# Tuning a minibinder for a DUF3303 protein

How do you hold on to a surface that is oily in some places and acidic in others? This site on a DUF3303 domain-containing protein from Methanosarcinaceae mixes hydrophobic side chains, carboxylates and backbone groups along strands and loops. Burying the oily parts is usually favorable, but any polar group that loses its water needs a new partner.

The target sequence: MLFLDISTWDPAERDKVMEHFKKLEVPDGIDIINQWIDLSGNRYFVLYEAESAEAYGAFNLPWTDICIIDSVPVMEAAEFMQLLPKYK

The starting binder, a helical miniprotein of 94 residues: GFAALDRLVIEAAARILGADPDDYAREFGATLARIPPMELYRIRRRLRGHRDDPRAREAVEVLRLRNAIPIMFNREYQERKLLAAARRLERVLR

Structure prediction before any mutation:
Amino acid sequence: MLFLDISTWDPAERDKVMEHFKKLEVPDGIDIINQWIDLSGNRYFVLYEAESAEAYGAFNLPWTDICIIDSVPVMEAAEFMQLLPKYK
Amino acid sequence: GFAALDRLVIEAAARILGADPDDYAREFGATLARIPPMELYRIRRRLRGHRDDPRAREAVEVLRLRNAIPIMFNREYQERKLLAAARRLERVLR
């Protein structure tokens, strides 16, 4: 399943967030597609696939004490348009 | 320094997916860095469709780990895992 995670932190936490990035290890079952840093300074965006709940947890839980994570399940728009009619 | 690894996995992916020779350089290029991230993800998805092919499984793992290098700040850990995956891919391509 694909997720777009929008992680937001308080400016006071920025140094901790940067230290976390320095230690970041990609867990088994996580396939990072792309990532961006908000130029206003306090958000991070990552598009990734997680193969299981365990992989999702391993990727996100280490951040939950310093960030608010808005984790959104997503699909490519063309693929979504094929899916929607099946559930009318 | 990942030119040799990039060539290995690009050639393996092209071979497994039966890439059109006219489209080969455009789709797979000479380096992974020139391929758009979403296109690399679609290549990994296509390879995952070859579920019973150990070449496809190992190519996917190399691509996944290689794609994380520019993102990851803990390069030693990631590079160690990537090297192990590359050795497995080399073995299954023989």
């Amino acid at each position: 399943m694909l997720f777009l995670d929008i992680s937001t932190w308080d400016p006071a936490e920025r140094d901790k967030v940067m230290e976390h990035f320095k230690k970041l290890e990609v867990p088994d079952g996580i396939d990072i597609i792309n990532q961006w840093i908000d130029l206003s300074g306090n958000r991070y965006f990552v598009l990734y696939e997680a193969e299981s709940a365990e992989a999702y947890g391993a990727f996100n839980l280490p951040w939950t004490d310093i960030c608010i994570i808005d984790s959104v399940p997503v699909m490519e728009a063309a693929e979504f348009m094929q899916l929607l009619p099946k559930y009318k | 320094g990942f030119a040799a690894l990039d060539r290995l996995v690009i050639e393996a992916a092209a071979r497994i997916l039966g890439a059109d020779p006219d489209d080969y350089a455009r789709e797979f290029g000479a380096t992974l860095a020139r391929i758009p991230p979403m296109e690399l993800y679609r290549i990994r998805r296509r390879l995952r469709g070859h579920r019973d092919d150990p070449r496809a499984r190992e190519a996917v793992e190399v691509l996944r780990l290689r794609n994380a290098i520019p993102i990851m700040f803990n390069r030693e850990y990631q590079e160690r895992k990537l090297l192990a995956a590359a050795r497995r891919l080399e073995r299954v391509l023989r």

At the start, the binder's third helix faces the target's D31, I33, E49, E76 and E79. Its fourth helix and the following loop lie along the target's stretch from F21 to Q35, and its fifth helix reaches the target's E25 and D28.

Every structure and binding effect here comes from computer prediction, with nothing measured. Each step makes one or more swaps in the binder and compares the result with the best design so far, called the reference.

1. Should the A68→H variant bind the target worse than the reference? No, it is predicted to bind far better. The alanine, in the fourth helix, only grazes the target's V26. Histidine reaches far enough to rest against the target's V26 and I32, and it hydrogen-bonds to the I32 backbone. A flat ring with polar nitrogens plausibly suits a spot where oily side chains sit beside an available backbone group. The binder's R64 gives up its hydrogen bond to the target's P27 backbone, apparently an affordable loss. This variant becomes the reference.

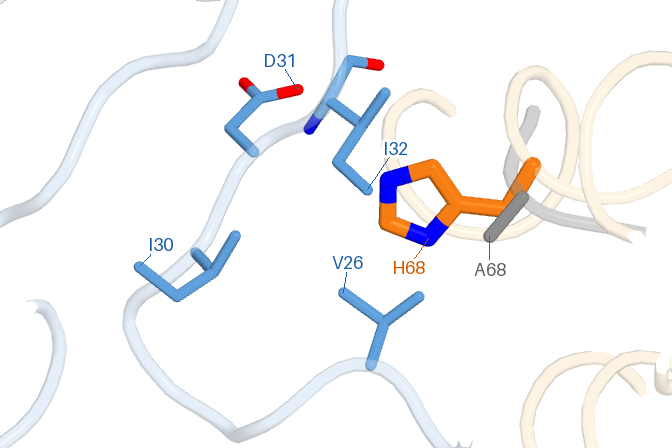
A68→H near the target's V26, I30, D31 and I32, with the old side chain in gray, the new one in orange and target residues in blue. Dashes in these pictures mark polar contacts in a single prediction; some don't hold up in repeat predictions, and the text doesn't count them.

2. Does Y41→R/R48→H/F73→Y undermine what the reference does well? Yes, predicted binding falls sharply. In the third helix, R41 keeps the tyrosine's contact with the target's L2 and I33 and forms salt bridges with E49 and E76. H48, shorter than arginine and mostly uncharged, loses the bridges to the target's D31 and E49. In the loop, Y73 extends beyond the target's F21 to L24, V26 and I32, and hydrogen-bonds to Q35 and Y44. The lost bridges may outweigh these additions, but the three swaps cannot be judged separately. None is kept.

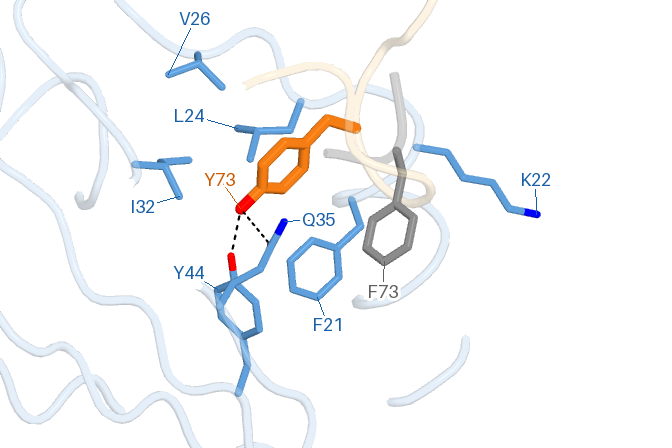
F73→Y among the target's F21, L24, V26, I32, Q35 and Y44.

3. What happens to binding in the R44→L variant? It likely drops a long way. R44, in the third helix, forms a salt bridge with the target's D31, whereas leucine has no charge to offer and scarcely reaches it. Farther off, the binder's K81 loses its bridge to the target's D28. Since this swap comes alone, it is good evidence that position 44 matters, probably through charge pairing. The arginine stays.

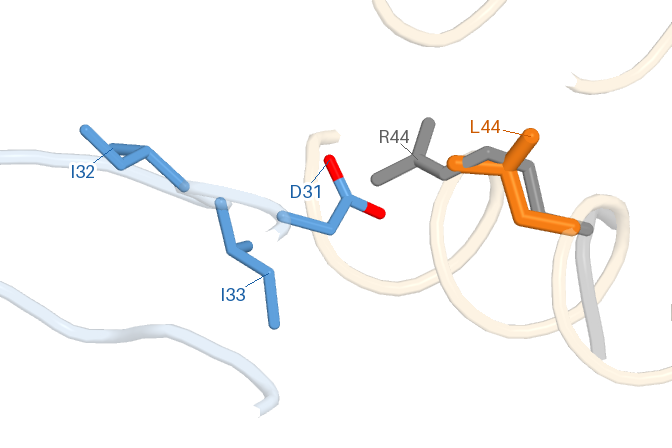
R44→L beside the target's D31, I32 and I33.

4. Does A12→L/N67→R hurt binding? No, the prediction is that it helps. Position 12, in the first helix, has no lasting contact with the target before or after. In the fourth helix, N67 hydrogen-bonds to the backbone of the target's I32 and I33, while R67 keeps only the I33 bond. The contacts therefore do not explain the gain. Arginine may suit the generally acidic surface, or leucine may steady the binder's fold. Both swaps join the reference.

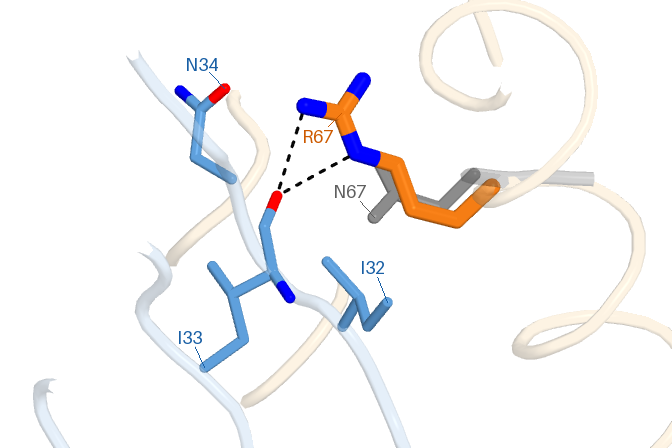
N67→R next to the target's I32, I33 and N34.

5. Should we expect R67→D/F73→Y to bind worse than the reference? Yes, far worse. Aspartate cannot donate the hydrogen bond that R67 gives the target's I33 backbone, and it brings negative charge to an acidic partner. Y73 again spreads beyond the target's F21, this time to L24, V26, I32 and F59. Meanwhile the binder's H68 loses the target's V26, and its I71 loses a backbone hydrogen bond to the target's Q35. Tyrosine at 73 has now appeared in two weaker designs, though never alone. The reference stands.

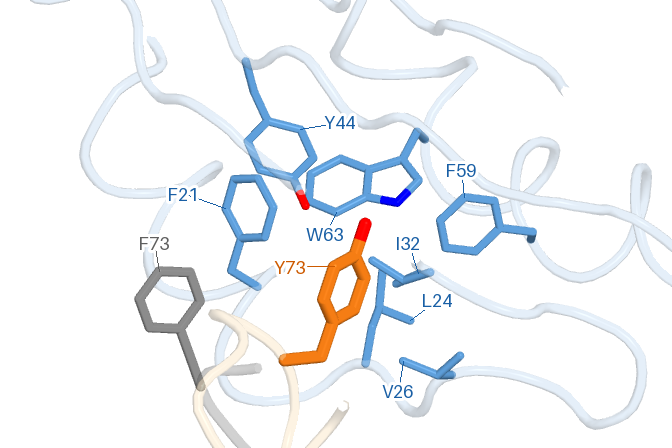
F73→Y, with the old binder laid onto the new pose, near the target's F21, L24, V26, I32 and F59.

6. Does R44→Y/R67→H undercut the reference's hold on the target? Yes, the predicted result is much worse, with no reliable placement of the binder. The swaps remove the arginine paired with the target's D31 and the one bonded to its I33 backbone. What the new rings would touch is unknown. The result fits step 3, where replacing R44 alone is costly, but the histidine may contribute too. Both arginines remain.

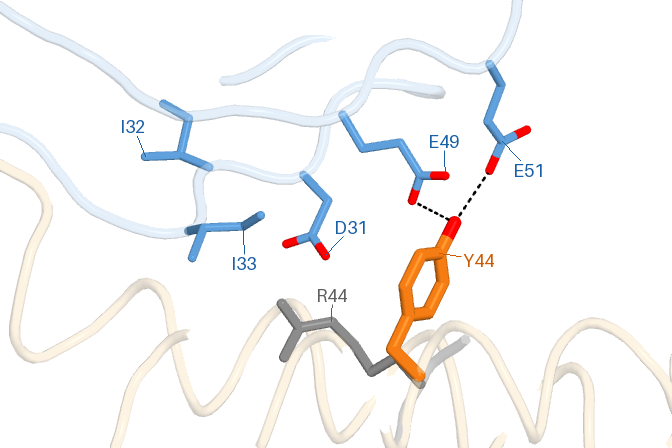
R44→Y in the neighborhood of the target's D31, I33, E49 and E51.

7. How does binding respond to L40→G/I69→Y/P70→E? It likely goes up. Position 40 lies in the third helix and positions 69 and 70 in the fourth, and none touches the target consistently with either side chain. Direct contacts offer no explanation. Replacing proline restores a backbone NH and could relax the end of the fourth helix, although glycine usually makes a helix less stable. Any benefit is presumably indirect, and all three swaps go forward together.

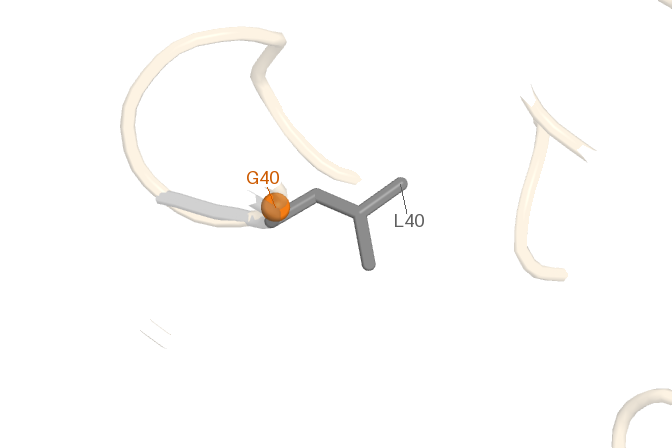
L40→G, with no target residue close enough to be drawn.

8. Does R64→D/I71→Q/N74→L weaken binding? Yes, by a wide margin in the prediction. R64, in the fourth helix, hydrogen-bonds to the target's I30 backbone and lies against D31. Aspartate loses that bond and puts a like charge near D31. Farther along the helix, Q71 hydrogen-bonds to the target's Q35, which I71 engages through its backbone. In the loop, L74 trades the asparagine's hydrogen bond to the target's K23 backbone for oily contact with F21 and L24. The binder's R45 and R48 also lose bridges to the target's E79 and E49, respectively. Repulsion is a plausible contributor, and the set is dropped.

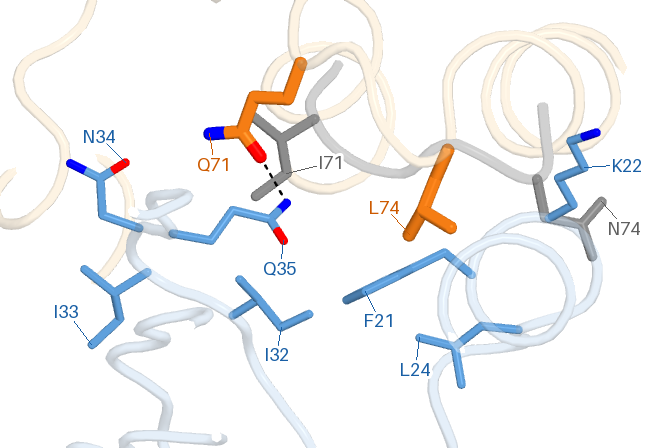
N74→L and I71→Q near the target's F21, L24, I32 and Q35.

9. Is R45→H/N74→T expected to bind worse than the reference? Yes, worse. In the third helix, H45 gives up the arginine's salt bridge with the target's E79 and only brushes E49. T74 still touches the target's K23, but its hydrogen bond moves from the backbone of K23 to that of L24. The binder's K81 also loses its bridge to the target's D28. Weaker charge pairing may be the cause, though neither swap is isolated. Neither is kept.

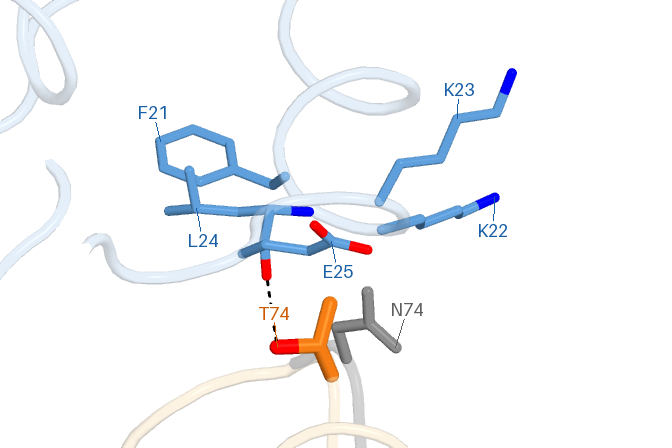
N74→T alongside the target's K23, L24 and E25.

10. Does Q78→N undermine the reference? No, it keeps pace in predicted binding. Q78, in the fifth helix, only skims the target's L24 and V26, and the shorter asparagine falls out of contact. The binder's N74 picks up a hydrogen bond to the target's L24 backbone with no evident payoff. The glutamine seems to contribute little, but with nothing gained it stays.

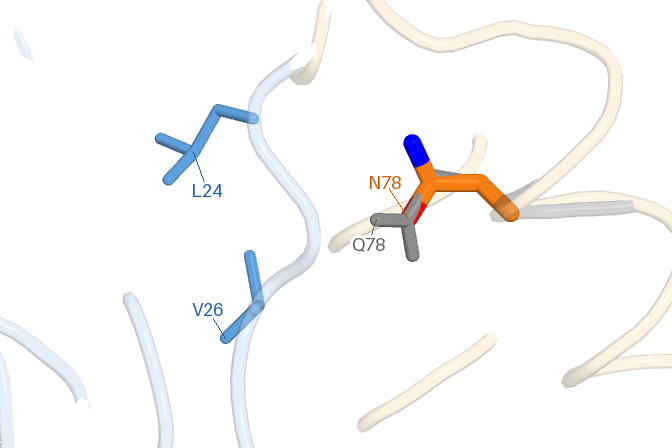
Q78→N near the target's L24 and V26.

11. What happens to binding with R64→I? It likely falls steeply, and the binder no longer settles into a trustworthy pose. Isoleucine's side chain cannot hydrogen-bond to the target's I30 backbone, and it has no positive charge to hold near D31. Unlike the aspartate in step 8, it adds no repulsion, which suggests that losing the arginine is damaging in itself. R64 is retained.

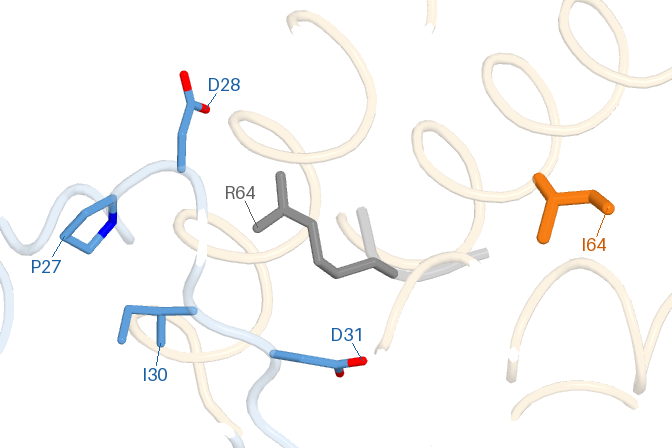
R64→I, with the variant laid onto the earlier design's pose, by the target's P27, D28, I30 and D31.

12. Does Y24→L/A25→P hurt binding? No, modelled binding is essentially unchanged. These binder positions lie in the second helix and have no regular contact with the target in either version. Proline can disrupt a helix, but any such effect does not show in the outcome. The reference stays as it is.

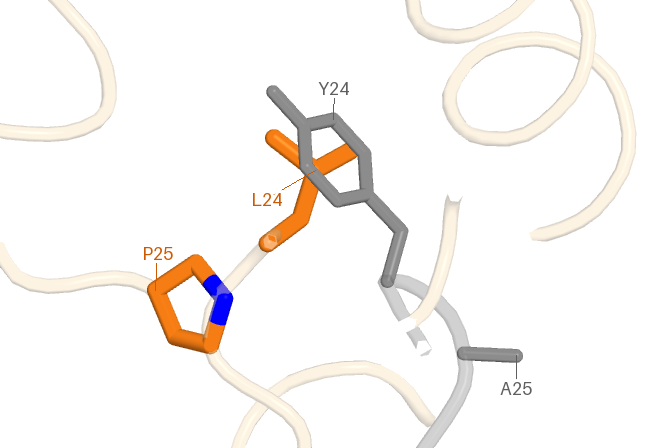
Y24→L/A25→P, with no target residue near enough to be shown.

13. Should the I71→Q variant bind worse than the reference? Yes, it is predicted to be weaker. This swap from step 8 now appears alone. The binder's backbone keeps its hydrogen bond to the target's Q35, and glutamine adds one to the I33 backbone, so the contacts do not account for the decline. Perhaps the new bond fails to repay the cost of taking a flexible, polar side chain out of water. The isoleucine stays.

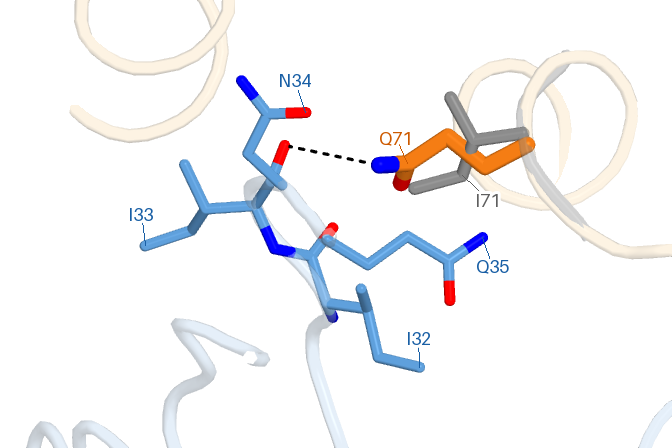
I71→Q beside the target's I33, N34 and Q35.

14. Does Y41→W/R42→M/Y77→H undermine the reference's grip? Yes, the computed binding declines. W41 reproduces the tyrosine's contacts with the target's L2 and I33 and its hydrogen bond to E49. Its neighbor M42 loses the salt bridge to the target's E76. In the fifth helix, H77 still leans on the target's E25 but lacks the tyrosine's hydrogen bond to the V26 backbone. The missing polar links are the likelier explanation, though tryptophan is not cleared. All three swaps are set aside.

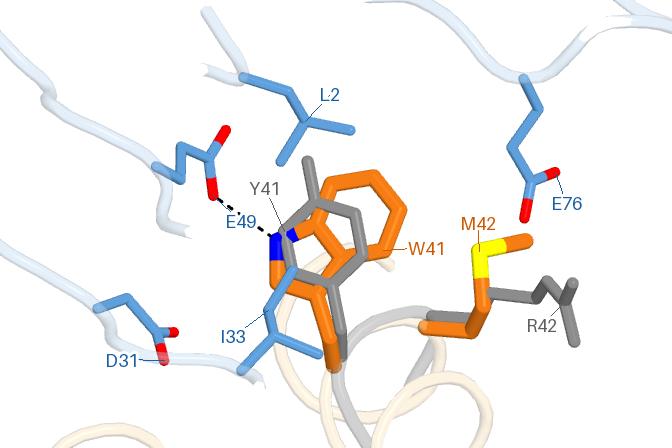
Y41→W and R42→M facing the target's L2, I33, E49 and E76.

15. Where does binding go with P37→K/Y41→W/R48→H? It likely goes far down. In the third helix, K37 touches the target's N34 where proline touches I33, and W41 again preserves the tyrosine's contacts. H48 loses the bridges to the target's D31 and E49, while the binder's R45 switches from the target's E79 to E49. R48→H also appears in step 2, with a similarly large drop, making it a reasonable suspect without isolating it. The reference is unchanged.

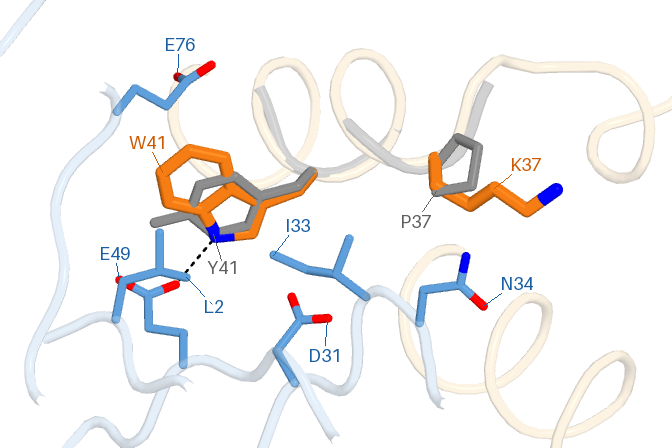
Y41→W and P37→K near the target's L2, I33, N34 and E49.

16. Does H68→R/M72→T hurt binding? Yes, the predicted loss is large. R68 still lies against the target's V26 and I32 but lacks the histidine's hydrogen bond to the I32 backbone. In the loop, M72 covers the target's L24, V26 and I32, whereas the small, polar threonine makes no lasting contact. Either loss could matter, and extra positive charge evidently does not make up for them. Neither swap is carried forward.

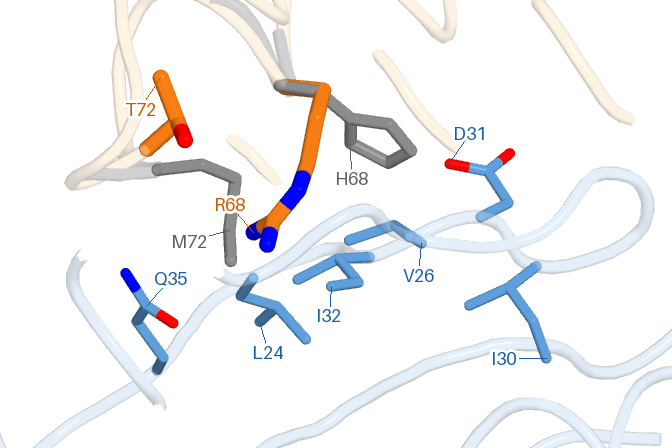
H68→R and M72→T around the target's L24, V26 and I32.

The best design overall is the one from step 7, carrying A12→L/L40→G/N67→R/A68→H/I69→Y/P70→E. It is predicted to bind far better than the start, with a confidently modelled interface.

Its sequence: GFAALDRLVIELAARILGADPDDYAREFGATLARIPPMEGYRIRRRLRGHRDDPRAREAVEVLRLRRHYEIMFNREYQERKLLAAARRLERVLR

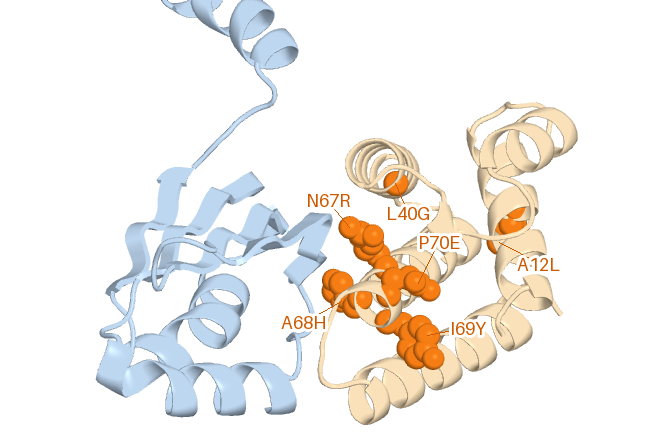
The whole final complex, with the target in pale blue, the binder in pale orange and side chains that differ from the start as orange spheres.

What does this target want from a binder? The predictions favor long, positive side chains facing its acids. The clearest cases are the binder's R44 and R64, both beside the target's D31 and both costly to replace on their own. Evidence from combined swaps also supports R42 for the target's E76, R45 for E79, and R48 for D31 and E49.

They also favor side chains that cover oily patches while satisfying nearby polar groups. The binder's H68 is the best example, resting on the target's V26 and I32 and bonding to the backbone. The binder's Y41 does a similar double job at the target's L2, I33 and E49. Around them, the favored design keeps hydrophobic I71, M72 and F73, with R67, N74 and Y77 donating hydrogen bonds to the target's backbone.

The predictions argue against stripping out the interface arginines, putting acids at binder positions 64 or 67, or making 71 and 72 polar. Extra contacts alone are a poor guide: glutamine at 71 and tyrosine at 73 each add some, yet appear only in designs predicted to bind worse.